# Substitutions in a nanobody against a DUF4440 domain-containing protein

The target is a bacterial DUF4440 domain-containing protein, possibly one domain of a longer chain.

Target sequence: MANAAELHRQMLDAVLDRDFDKLRDLCHADYVYAGGDGVEQKGADAGVAVAETYSTAFPDLSFEIRSQYEFDGDVSVLELTARGTHEAELEGIPPTGRRVEVVVCNIIEIQDGKIYREREYFDGLSLMQQLGVIEG

Starting nanobody, numbered sequentially along the chain: QVQLVESGGGLVQAGGSLRLSCGASGTTSGIVAMGWYRQASGKQRELVASIYTFAGAIYADSVKGRFTISRDNAKNTVYLQMNSLKPEDTAVYYCKAERFEDDDTEDYWGQGTQVTVSS

Structure prediction before any mutation:
């Protein structure tokens, strides 16, 4: 049985590959995603929608893993640097052509060998400044 | 051009609640923030609450815990739920939108809606 660290790495790879069928397969039937606003979104399609939005907005998206922590095989925490060039609409922001570099904390919890819960945090002000929407 | 239309103002007794609504129309692509400001008679316009793409919501200290801002992204609409209203909340409430395009941000304002809280 794959532990949380392995499943977390598979999730990142699926995002970069735009393999949304794989993403859905990794998700528990009761999967929940929450971003920085803390609003929970139920269902694997919510997670896929987030992945599709960012991989479309940043076609050259890449992840550099800074740290990974695993607890009892059931929880993985990834600290990573996400990089990309803003080439399509992102949350109402028209493409800017600017390159971004954002440190992200992503947390997954596993149940029954599937990703049951995902939470993701990053500095939204820094992202807005790098995109040129807010002066830094 | 962005046009903002507020609704939901009115007269309410102290301790009561109101929900303000503001819809954006026109060239709404690029709206990165929406929020509420208020202006009491004889005072400067002040921030009440604002909600930003990626950066969440901010509130004036005087309304924290009583007011909640929320946004319906699909409808370009922002709401202000105002609970536990006090006479000092009496003001004209203005909707604001900040629109980003071509490395610049422009502010747009609604016409305002009166909120009157009687004691």
């Amino acid at each position: 049985m794959a532990n949380a660290a392995e499943l977390h790495r598979q999730m990142l790879d699926a995002v970069l590959d735009r393999d949304f069928d794989k993403l859905r397969d990794l998700c528990h039937a009761d999967y929940v995603y929450a971003g920085g606003d803390g609003v929970e979104q139920k269902g694997a399609d919510a997670g896929v929608a987030v992945a599709e939005t960012y991989s479309t907005a940043f076609p050259d998206l890449s992840f550099e893993i800074r740290s990974q922590y695993e607890f009892d095989g059931d929880v993985s925490v990834l600290e990573l640097t996400a990089r990309g060039t803003h080439e399509a609409e992102l949350e109402g922001i028209p493409p800017t052509g600017r390159r971004v570099e954002v440190v992200v904390c992503n947390i997954i919890e596993i149940q029954d060998g599937k990703i049951y819960r995902e939470r993701e945090y990053f500095d939204g002000l820094s992202l807005m400044q790098q995109l040129g929407v807010i002066e830094g | 051009q962005v046009q903002l239309v507020e609704s939901g103002g009115g007269l309410v007794q102290a301790g009561g609640s109101l929900r303000l609504s503001c819809g954006a129309s026109g060239t709404t692509s690029g709206i990165v923030a929406m929020g509420w400001y208020r202006q009491a008679s004889g005072k400067q316009r002040e921030l009440v609450a604002s909600i930003y793409t990626f950066a969440g919501a901010i509130y004036a200290d005087s309304v924290k815990g009583r007011f909640t801002i929320s946004r319906d992204n699909a409808k370009n609409t922002v709401y202000l739920q105002m609970n536990s209203l006090k006479p000092e909340d009496t003001a004209v409430y203005y909707c604001k939108a900040e629109r980003f395009e071509d490395d610049d941000t422009e502010d747009y304002w609604g016409q305002g809606t009166q909120v009157t809280v009687s004691s």

Both the structures and the verdicts below are computed, not measured in a binding experiment, so whether any of these designs really binds is unknown.

## T53V

The T53V mutant is predicted to be neutral, about level with the parent sequence. Thr53 is in CDR2, where it packs against the target's Met128. Val53 makes only slight contact with the target's Glu91, Ile93 and Met128, while the neighbouring binder residue Tyr52 picks up packing on Met128. That gain may offset the looser fit at position 53, since Met128 stays covered either way. The starting design remains the parent sequence.

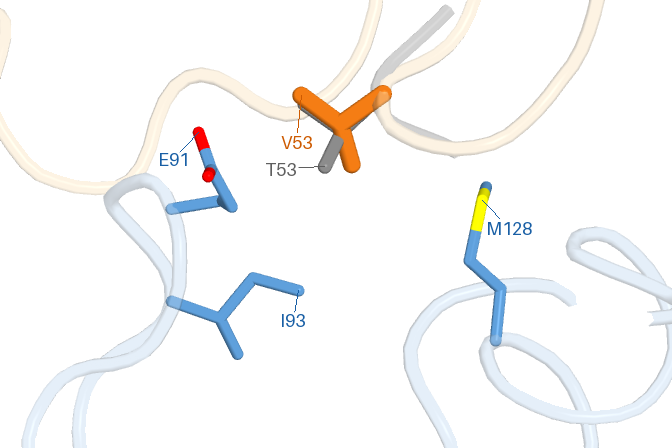
Close-up of T53V with the old side chain in gray, the new one in orange and the target's Glu91, Ile93 and Met128 in blue. Only one of the repeated predictions is pictured each time, with dashes for its possible hydrogen bonds; the text counts only contacts that most of the models share.

## V32L/F54S

The V32L/F54S mutant is much less likely to bind, by the model. In the parent sequence, Val32 in CDR1 packs on the target's Ile93, Met128 and Val133. Phe54 in CDR2 covers a wider patch: Leu90, Glu91, Ile93, Phe122, Gly124, Leu127 and Met128. With both substitutions in place, the model gives no trustworthy placement, so there are no new contacts to read. Serine is small and polar, which probably suits this largely hydrophobic patch poorly, but the pair is tested together and the blame can't be divided. The parent sequence is unchanged.

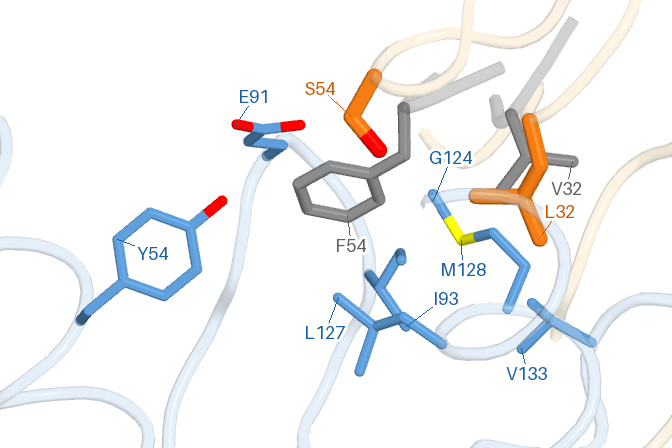
Close-up of V32L and F54S with the target's Tyr54, Glu91, Ile93, Gly124, Leu127, Met128 and Val133.

## F54W/F100H

The F54W/F100H mutant falls far behind in the prediction. Phe54 has the broad hydrophobic footprint just described, and Phe100 in CDR3 packs on the target's Gly132 and Val133. Trp54 is bulkier than phenylalanine; His100 keeps an aromatic ring but makes it more polar. Either change could plausibly disturb the fit, yet the mutant has no reliable modelled interface to show which one matters. Neither substitution is carried forward.

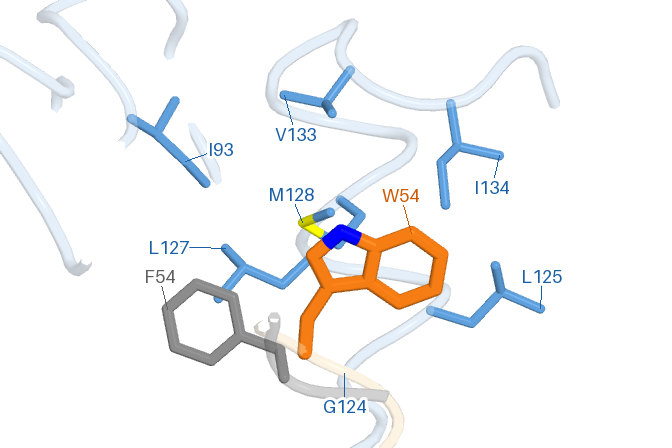
Close-up of F54W, with the variant laid onto the earlier design's pose, and the target's Ile93, Gly124, Leu125, Leu127, Met128, Val133 and Ile134.

## F54L

The F54L mutant comes out ahead in the prediction, by a plain margin. Leu54 still packs on the target's Leu90, Glu91, Ile93, Leu127 and Met128, though it gives up Phe54's contacts with Phe122 and Gly124. Its neighbours gain: Tyr52 now packs on Met128, and Thr53 packs on Ile93 and hydrogen-bonds to the backbone of Glu91. A likely reading is that the smaller, still hydrophobic side chain lets the rest of CDR2 engage better. F54L is carried forward into the new parent sequence.

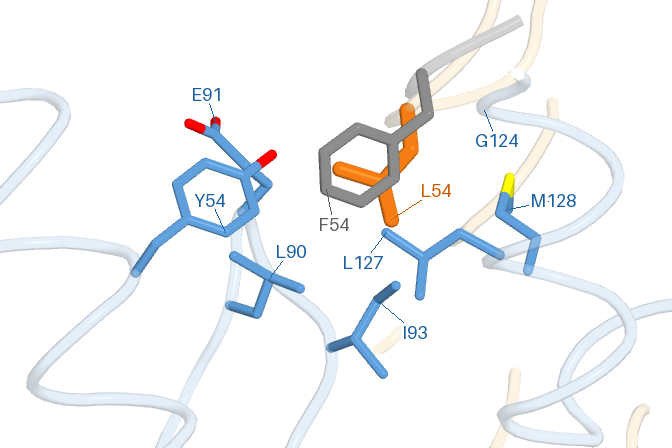
Close-up of F54L with the target's Tyr54, Leu90, Glu91, Ile93, Gly124, Leu127 and Met128.

## Y52W/L54V

Computed binding goes down sharply for the Y52W/L54V mutant. Tyr52 in the parent sequence packs on the target's Leu125, Met128 and Ile134, next to the patch that Leu54 covers. Trp52 is larger than tyrosine, and Val54 is shorter than leucine, so the pair changes the bulk at two neighbouring contact points. That may upset the packing, but the model offers no dependable pose, and the substitutions aren't separated. The parent sequence keeps Tyr52 and Leu54.

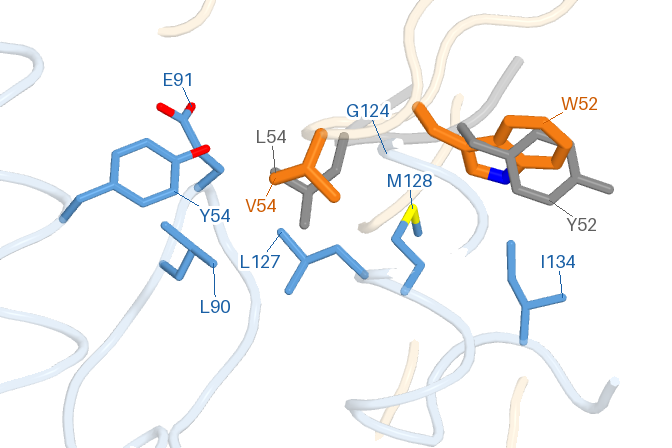
Close-up of Y52W and L54V with the target's Tyr54, Leu90, Glu91, Gly124, Leu127, Met128 and Ile134.

## G30S/Y52H/D103Y

The G30S/Y52H/D103Y mutant is predicted to be strongly deleterious. Before the change, Gly30 in CDR1 lightly touches the target's Gly92 and Pro94, Asp103 in CDR3 grazes its Thr96, and Tyr52 does the real packing, on Leu125, Met128 and Ile134. Histidine is smaller and more polar than tyrosine, so Y52H is a reasonable suspect at that hydrophobic contact. It is only a suspect: three substitutions arrive together, and the resulting interface can't be modelled with confidence. None of them is kept.

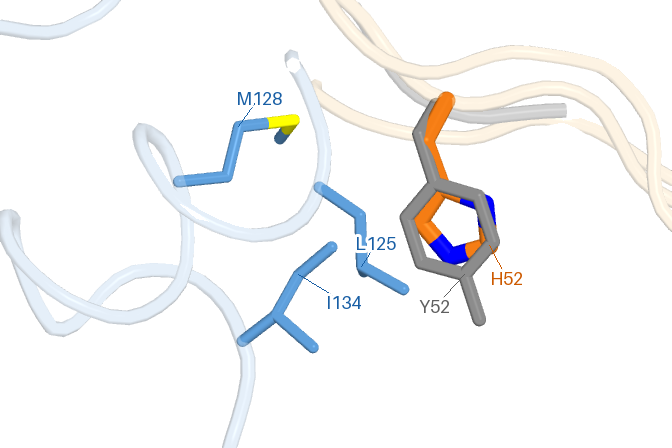
Close-up of Y52H with the target's Leu125, Met128 and Ile134.

## G30D

The G30D mutant is less likely to bind than the parent sequence, by the model. This is a plain drop rather than a collapse. Gly30 and Asp30 both have only light contact with the target's Gly92 and Pro94, so the listed contacts don't explain the result. One possible inference is that a negative charge gains nothing beside these two uncharged residues. Gly30 stays in the parent sequence.

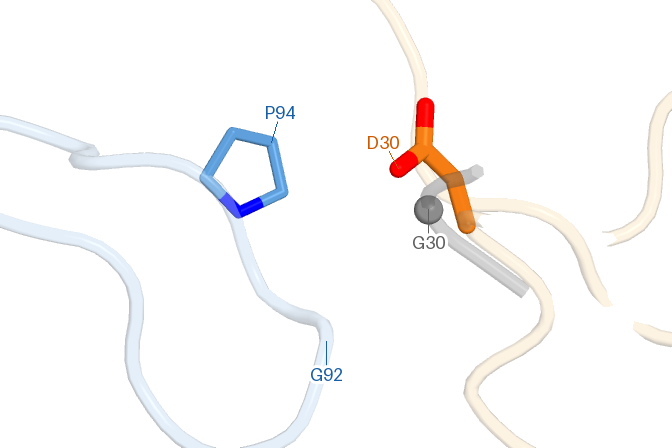
Close-up of G30D with the target's Gly92 and Pro94.

## T53Q

T53Q is predicted to be neutral. Thr53 now hydrogen-bonds to the backbone of the target's Glu91 and packs on Ile93 and Met128. Gln53 keeps the hydrogen bond but packs on Glu91 instead of the two hydrophobic residues. Glutamine is longer and still polar, so keeping one interaction while shifting the other may roughly balance out. The substitution isn't adopted.

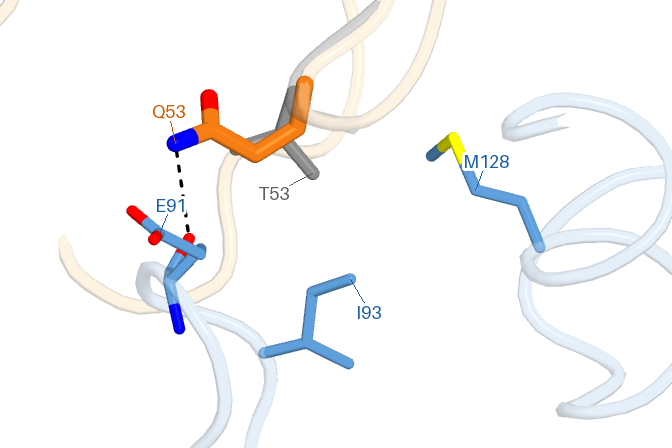
Close-up of T53Q with the target's Glu91, Ile93 and Met128.

## F100Y

With F100Y, computed binding goes up plainly. In the current parent sequence, Phe100 packs on the target's Pro94, Thr96 and Val133, and Tyr100 packs on the same three residues. The contact list therefore doesn't account for the gain. Tyrosine keeps the aromatic ring and adds a polar hydroxyl, which may suit a site that mixes hydrophobic residues with a threonine. The new parent sequence carries both F54L and F100Y.

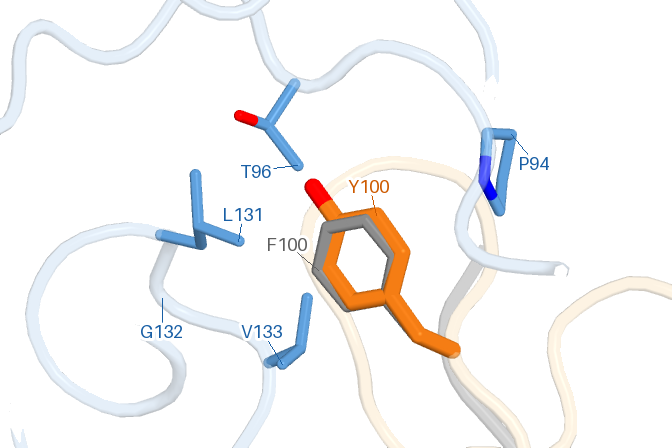
Close-up of F100Y with the target's Pro94, Thr96, Leu131, Gly132 and Val133.

## V32A/L54Y/D103N

The V32A/L54Y/D103N mutant is predicted to destabilize the complex severely. Val32 packs on the target's Ile93, Met128 and Val133; Leu54 packs on Leu90, Glu91, Ile93, Leu127 and Met128; Asp103 merely brushes Arg98. Alanine leaves less side chain to fill the Val32 contact, while tyrosine puts a larger, more polar group where leucine sits. Both are plausible problems, but the model finds no convincing pose, and the combination hides each substitution's share. All three are dropped.

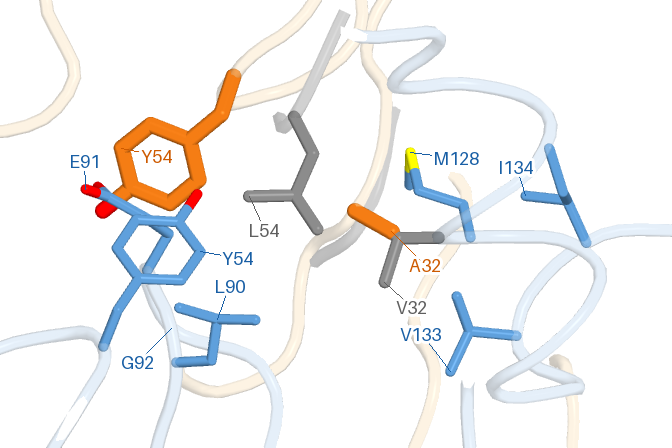
Close-up of V32A and L54Y, with the variant laid onto the earlier design's pose, and the target's Tyr54, Leu90, Glu91, Gly92, Met128, Val133 and Ile134.

## V32P

V32P alone leaves the mutant far less likely to bind, by the model. Here the effect belongs to one substitution at the CDR1 residue that packs on the target's Ile93, Met128 and Val133. Proline is also nonpolar, so polarity is unlikely to be the trouble. Its ring restricts the backbone, which may keep the loop from taking the shape the parent sequence uses. No reliable pose emerges to test that idea, and Val32 is retained.

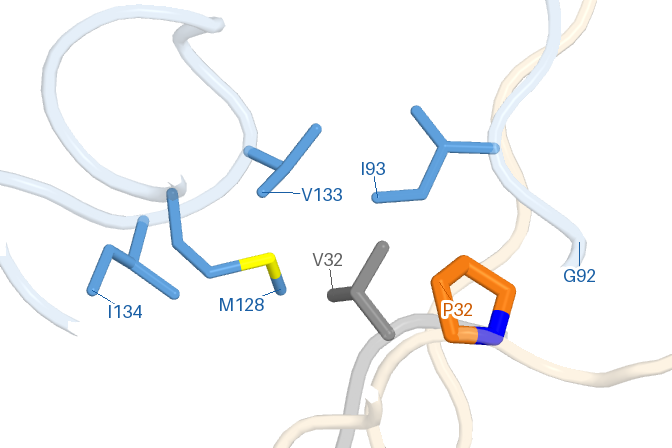
Close-up of V32P with the target's Gly92, Ile93, Met128, Val133 and Ile134.

## E98R

The E98R mutant comes out behind in the prediction, by a plain margin. Glu98 in CDR3 has only a glancing contact with the target's Ile134, and Arg98 has a similarly slight one with Val133. The clearer changes are elsewhere in the binder: Tyr52 no longer packs on the target's Leu125, and Thr105 loses its hydrogen bond to the backbone of Val133. Those losses probably matter more than the contact at position 98 itself. The parent sequence keeps Glu98.

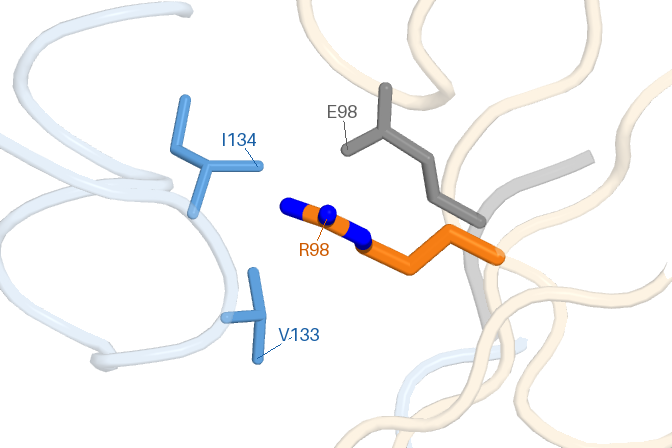
Close-up of E98R with the target's Val133 and Ile134.

## S29F/M34I/I58F

The S29F/M34I/I58F mutant is predicted to be beneficial, a plain step up. Ser29 in CDR1 hardly meets the target's Gly92, whereas Phe29 packs on Glu89, Gly92 and Pro94. In CDR2, Ile58 has no steady target contact, but Phe58 packs on Leu125. Position 34, in CDR1, has no steady target contact before or after. The two aromatic side chains probably help by covering more of the target, though the substitutions aren't tested singly. All three enter the parent sequence.

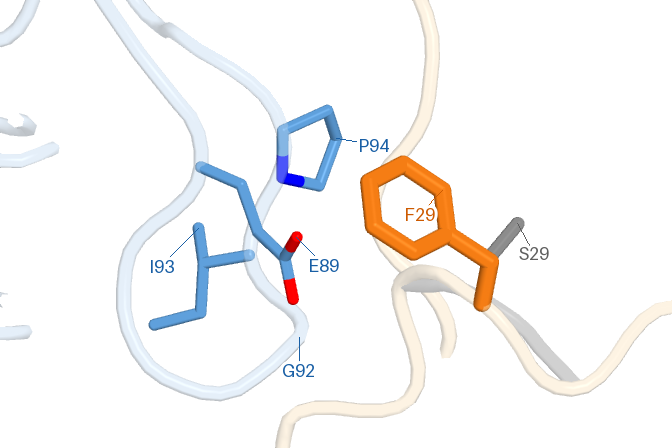
Close-up of S29F with the target's Glu89, Gly92, Ile93 and Pro94.

## V32Y/Y52I

The V32Y/Y52I mutant is less likely to bind than its parent sequence, by the model. Tyr32 packs on the target's Met128, Val133 and Ile134, gaining Ile134 but giving up Val32's contact with Ile93. Ile52 packs on Ile134 alone, where Tyr52 also reaches Met128. Nearby, Thr53 stops packing on Glu91, and Leu54 loses Ile93 and Leu127. Swapping the sizes of two neighbouring side chains seems to loosen CDR2, though the pair can't be untangled. Val32 and Tyr52 stay.

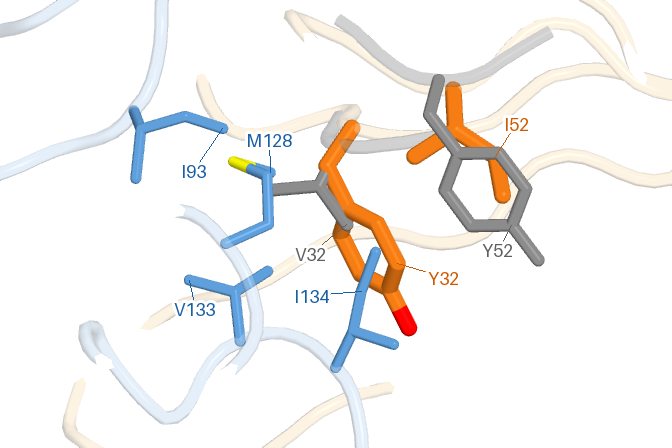
Close-up of V32Y and Y52I with the target's Ile93, Met128, Val133 and Ile134.

## E98L/D107E

E98L/D107E is predicted to stabilize the complex, again by a plain margin. Leu98 touches the target's Ile134 as lightly as Glu98 does, and position 107, also in CDR3, has no steady target contact with either residue. The contacts therefore don't explain the improvement. Replacing a charged side chain with a hydrophobic one near Ile134 may contribute, but D107E comes along with it and neither can claim the credit. Both substitutions join the parent sequence.

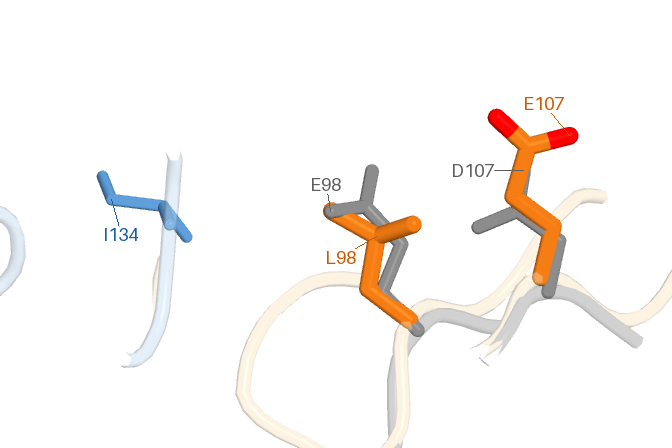
Close-up of E98L and D107E with the target's Ile134.

## T53V, in the updated parent sequence

T53V is predicted to be neutral in this background too. Thr53 now packs on the target's Glu91, while Val53 packs on Ile93 and Met128. The nonpolar side chain trades one contact for two hydrophobic ones, with no clear net change in the prediction. It seems that this position can meet the target in more than one way. Thr53 is kept.

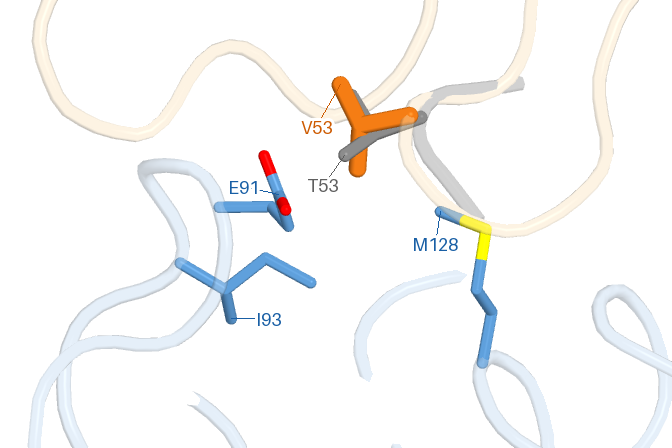
Close-up of T53V with the target's Glu91, Ile93 and Met128.

## D104E

The D104E mutant is about as likely to bind as the parent sequence, by the model. Neither Asp104 nor Glu104, in CDR3, has a steady contact with the target. The substitution keeps the negative charge and adds a little length, so a flat result is unsurprising. Asp104 remains.

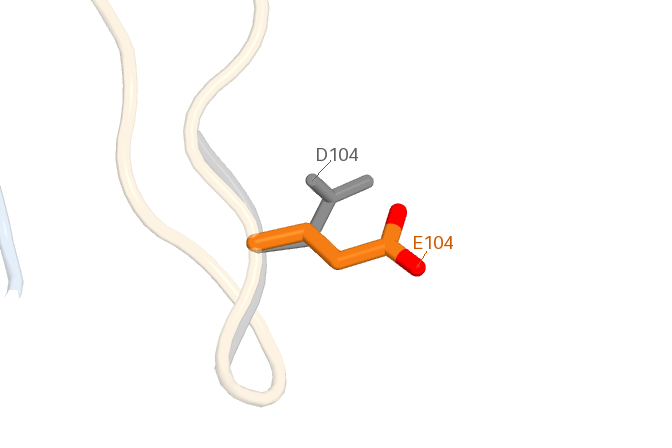
Close-up of D104E, where no target residue is close enough to be drawn.

## T105I

For T105I, computed binding goes down plainly. Thr105 in CDR3 hydrogen-bonds to the backbone of the target's Val133. Ile105 packs on Val133 and Ile134 instead, but its hydrocarbon side chain can't make that hydrogen bond. Tyr52 also loses its packing on Leu125. The added hydrophobic contact apparently doesn't repay these losses. Thr105 stays, and the parent sequence is unchanged.

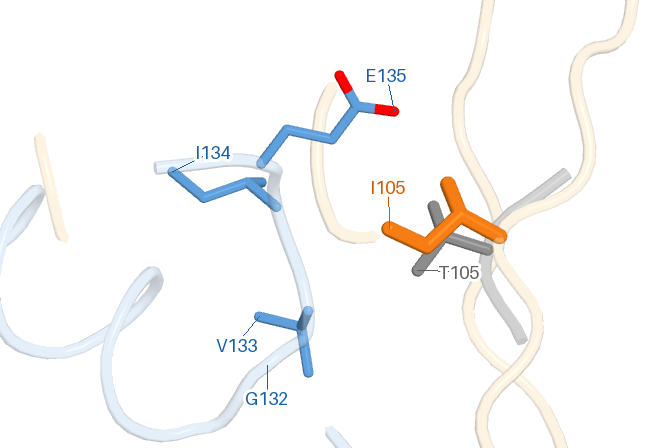
Close-up of T105I with the target's Gly132, Val133, Ile134 and Glu135.

## The best design

The best design overall is the parent sequence that emerges from E98L/D107E. It combines S29F, M34I, F54L, I58F, E98L, F100Y and D107E, and the model considers it much more likely to bind than the starting nanobody.

Final nanobody sequence: QVQLVESGGGLVQAGGSLRLSCGASGTTFGIVAIGWYRQASGKQRELVASIYTLAGAFYADSVKGRFTISRDNAKNTVYLQMNSLKPEDTAVYYCKALRYEDDDTEEYWGQGTQVTVSS

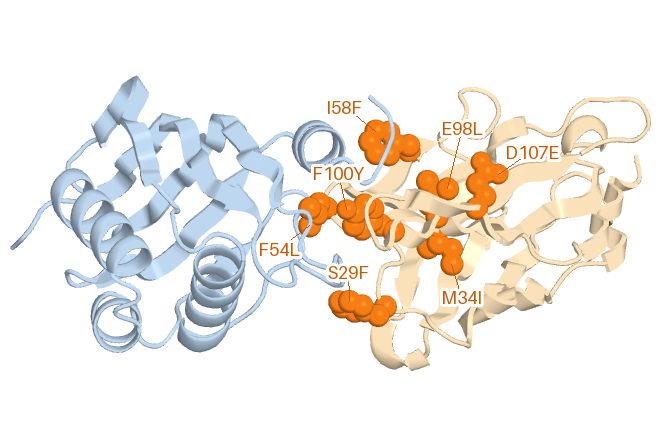
The whole final complex, with the target in pale blue, the binder in pale orange and the side chains that differ from the start as orange spheres.

## What this target wants from a binder

The predictions favor a hydrophobic core built from CDR1 and CDR2. Val32 covers the target's Ile93, Met128 and Val133, and Leu54 covers Leu90, Glu91, Ile93, Leu127 and Met128. Position 54 favors a mid-sized aliphatic side chain: leucine beats phenylalanine in a clean comparison, while serine, tryptophan, valine and tyrosine appear only in combinations that fare much worse. At position 32, proline is clearly disfavored on its own; leucine, alanine and tyrosine also sit in losing combinations, so valine is the safest choice.

Tyr52 is best left alone, as it packs on the target's Leu125, Met128 and Ile134. Tryptophan, histidine and isoleucine all occur in losing mutants, though never by themselves. Position 53 is forgiving: threonine, valine and glutamine are predicted to perform about equally.

Around the edges, aromatic side chains look useful. Tyr100 is favored over phenylalanine against the target's Pro94, Thr96 and Val133. Phe29 and Phe58 add contacts with Glu89, Gly92, Pro94 and Leu125, but their benefit is known only as part of a trio. Gly30 should stay small and uncharged, since aspartate is disfavored there and serine is untested alone.

In CDR3, the predictions favor keeping Thr105 for its hydrogen bond to the backbone of Val133; hydrophobic packing doesn't make up for losing it. Arginine is best avoided at position 98, where leucine looks promising but is tested only alongside D107E. Position 104 has no steady contact and tolerates a conservative change, so it offers little obvious leverage.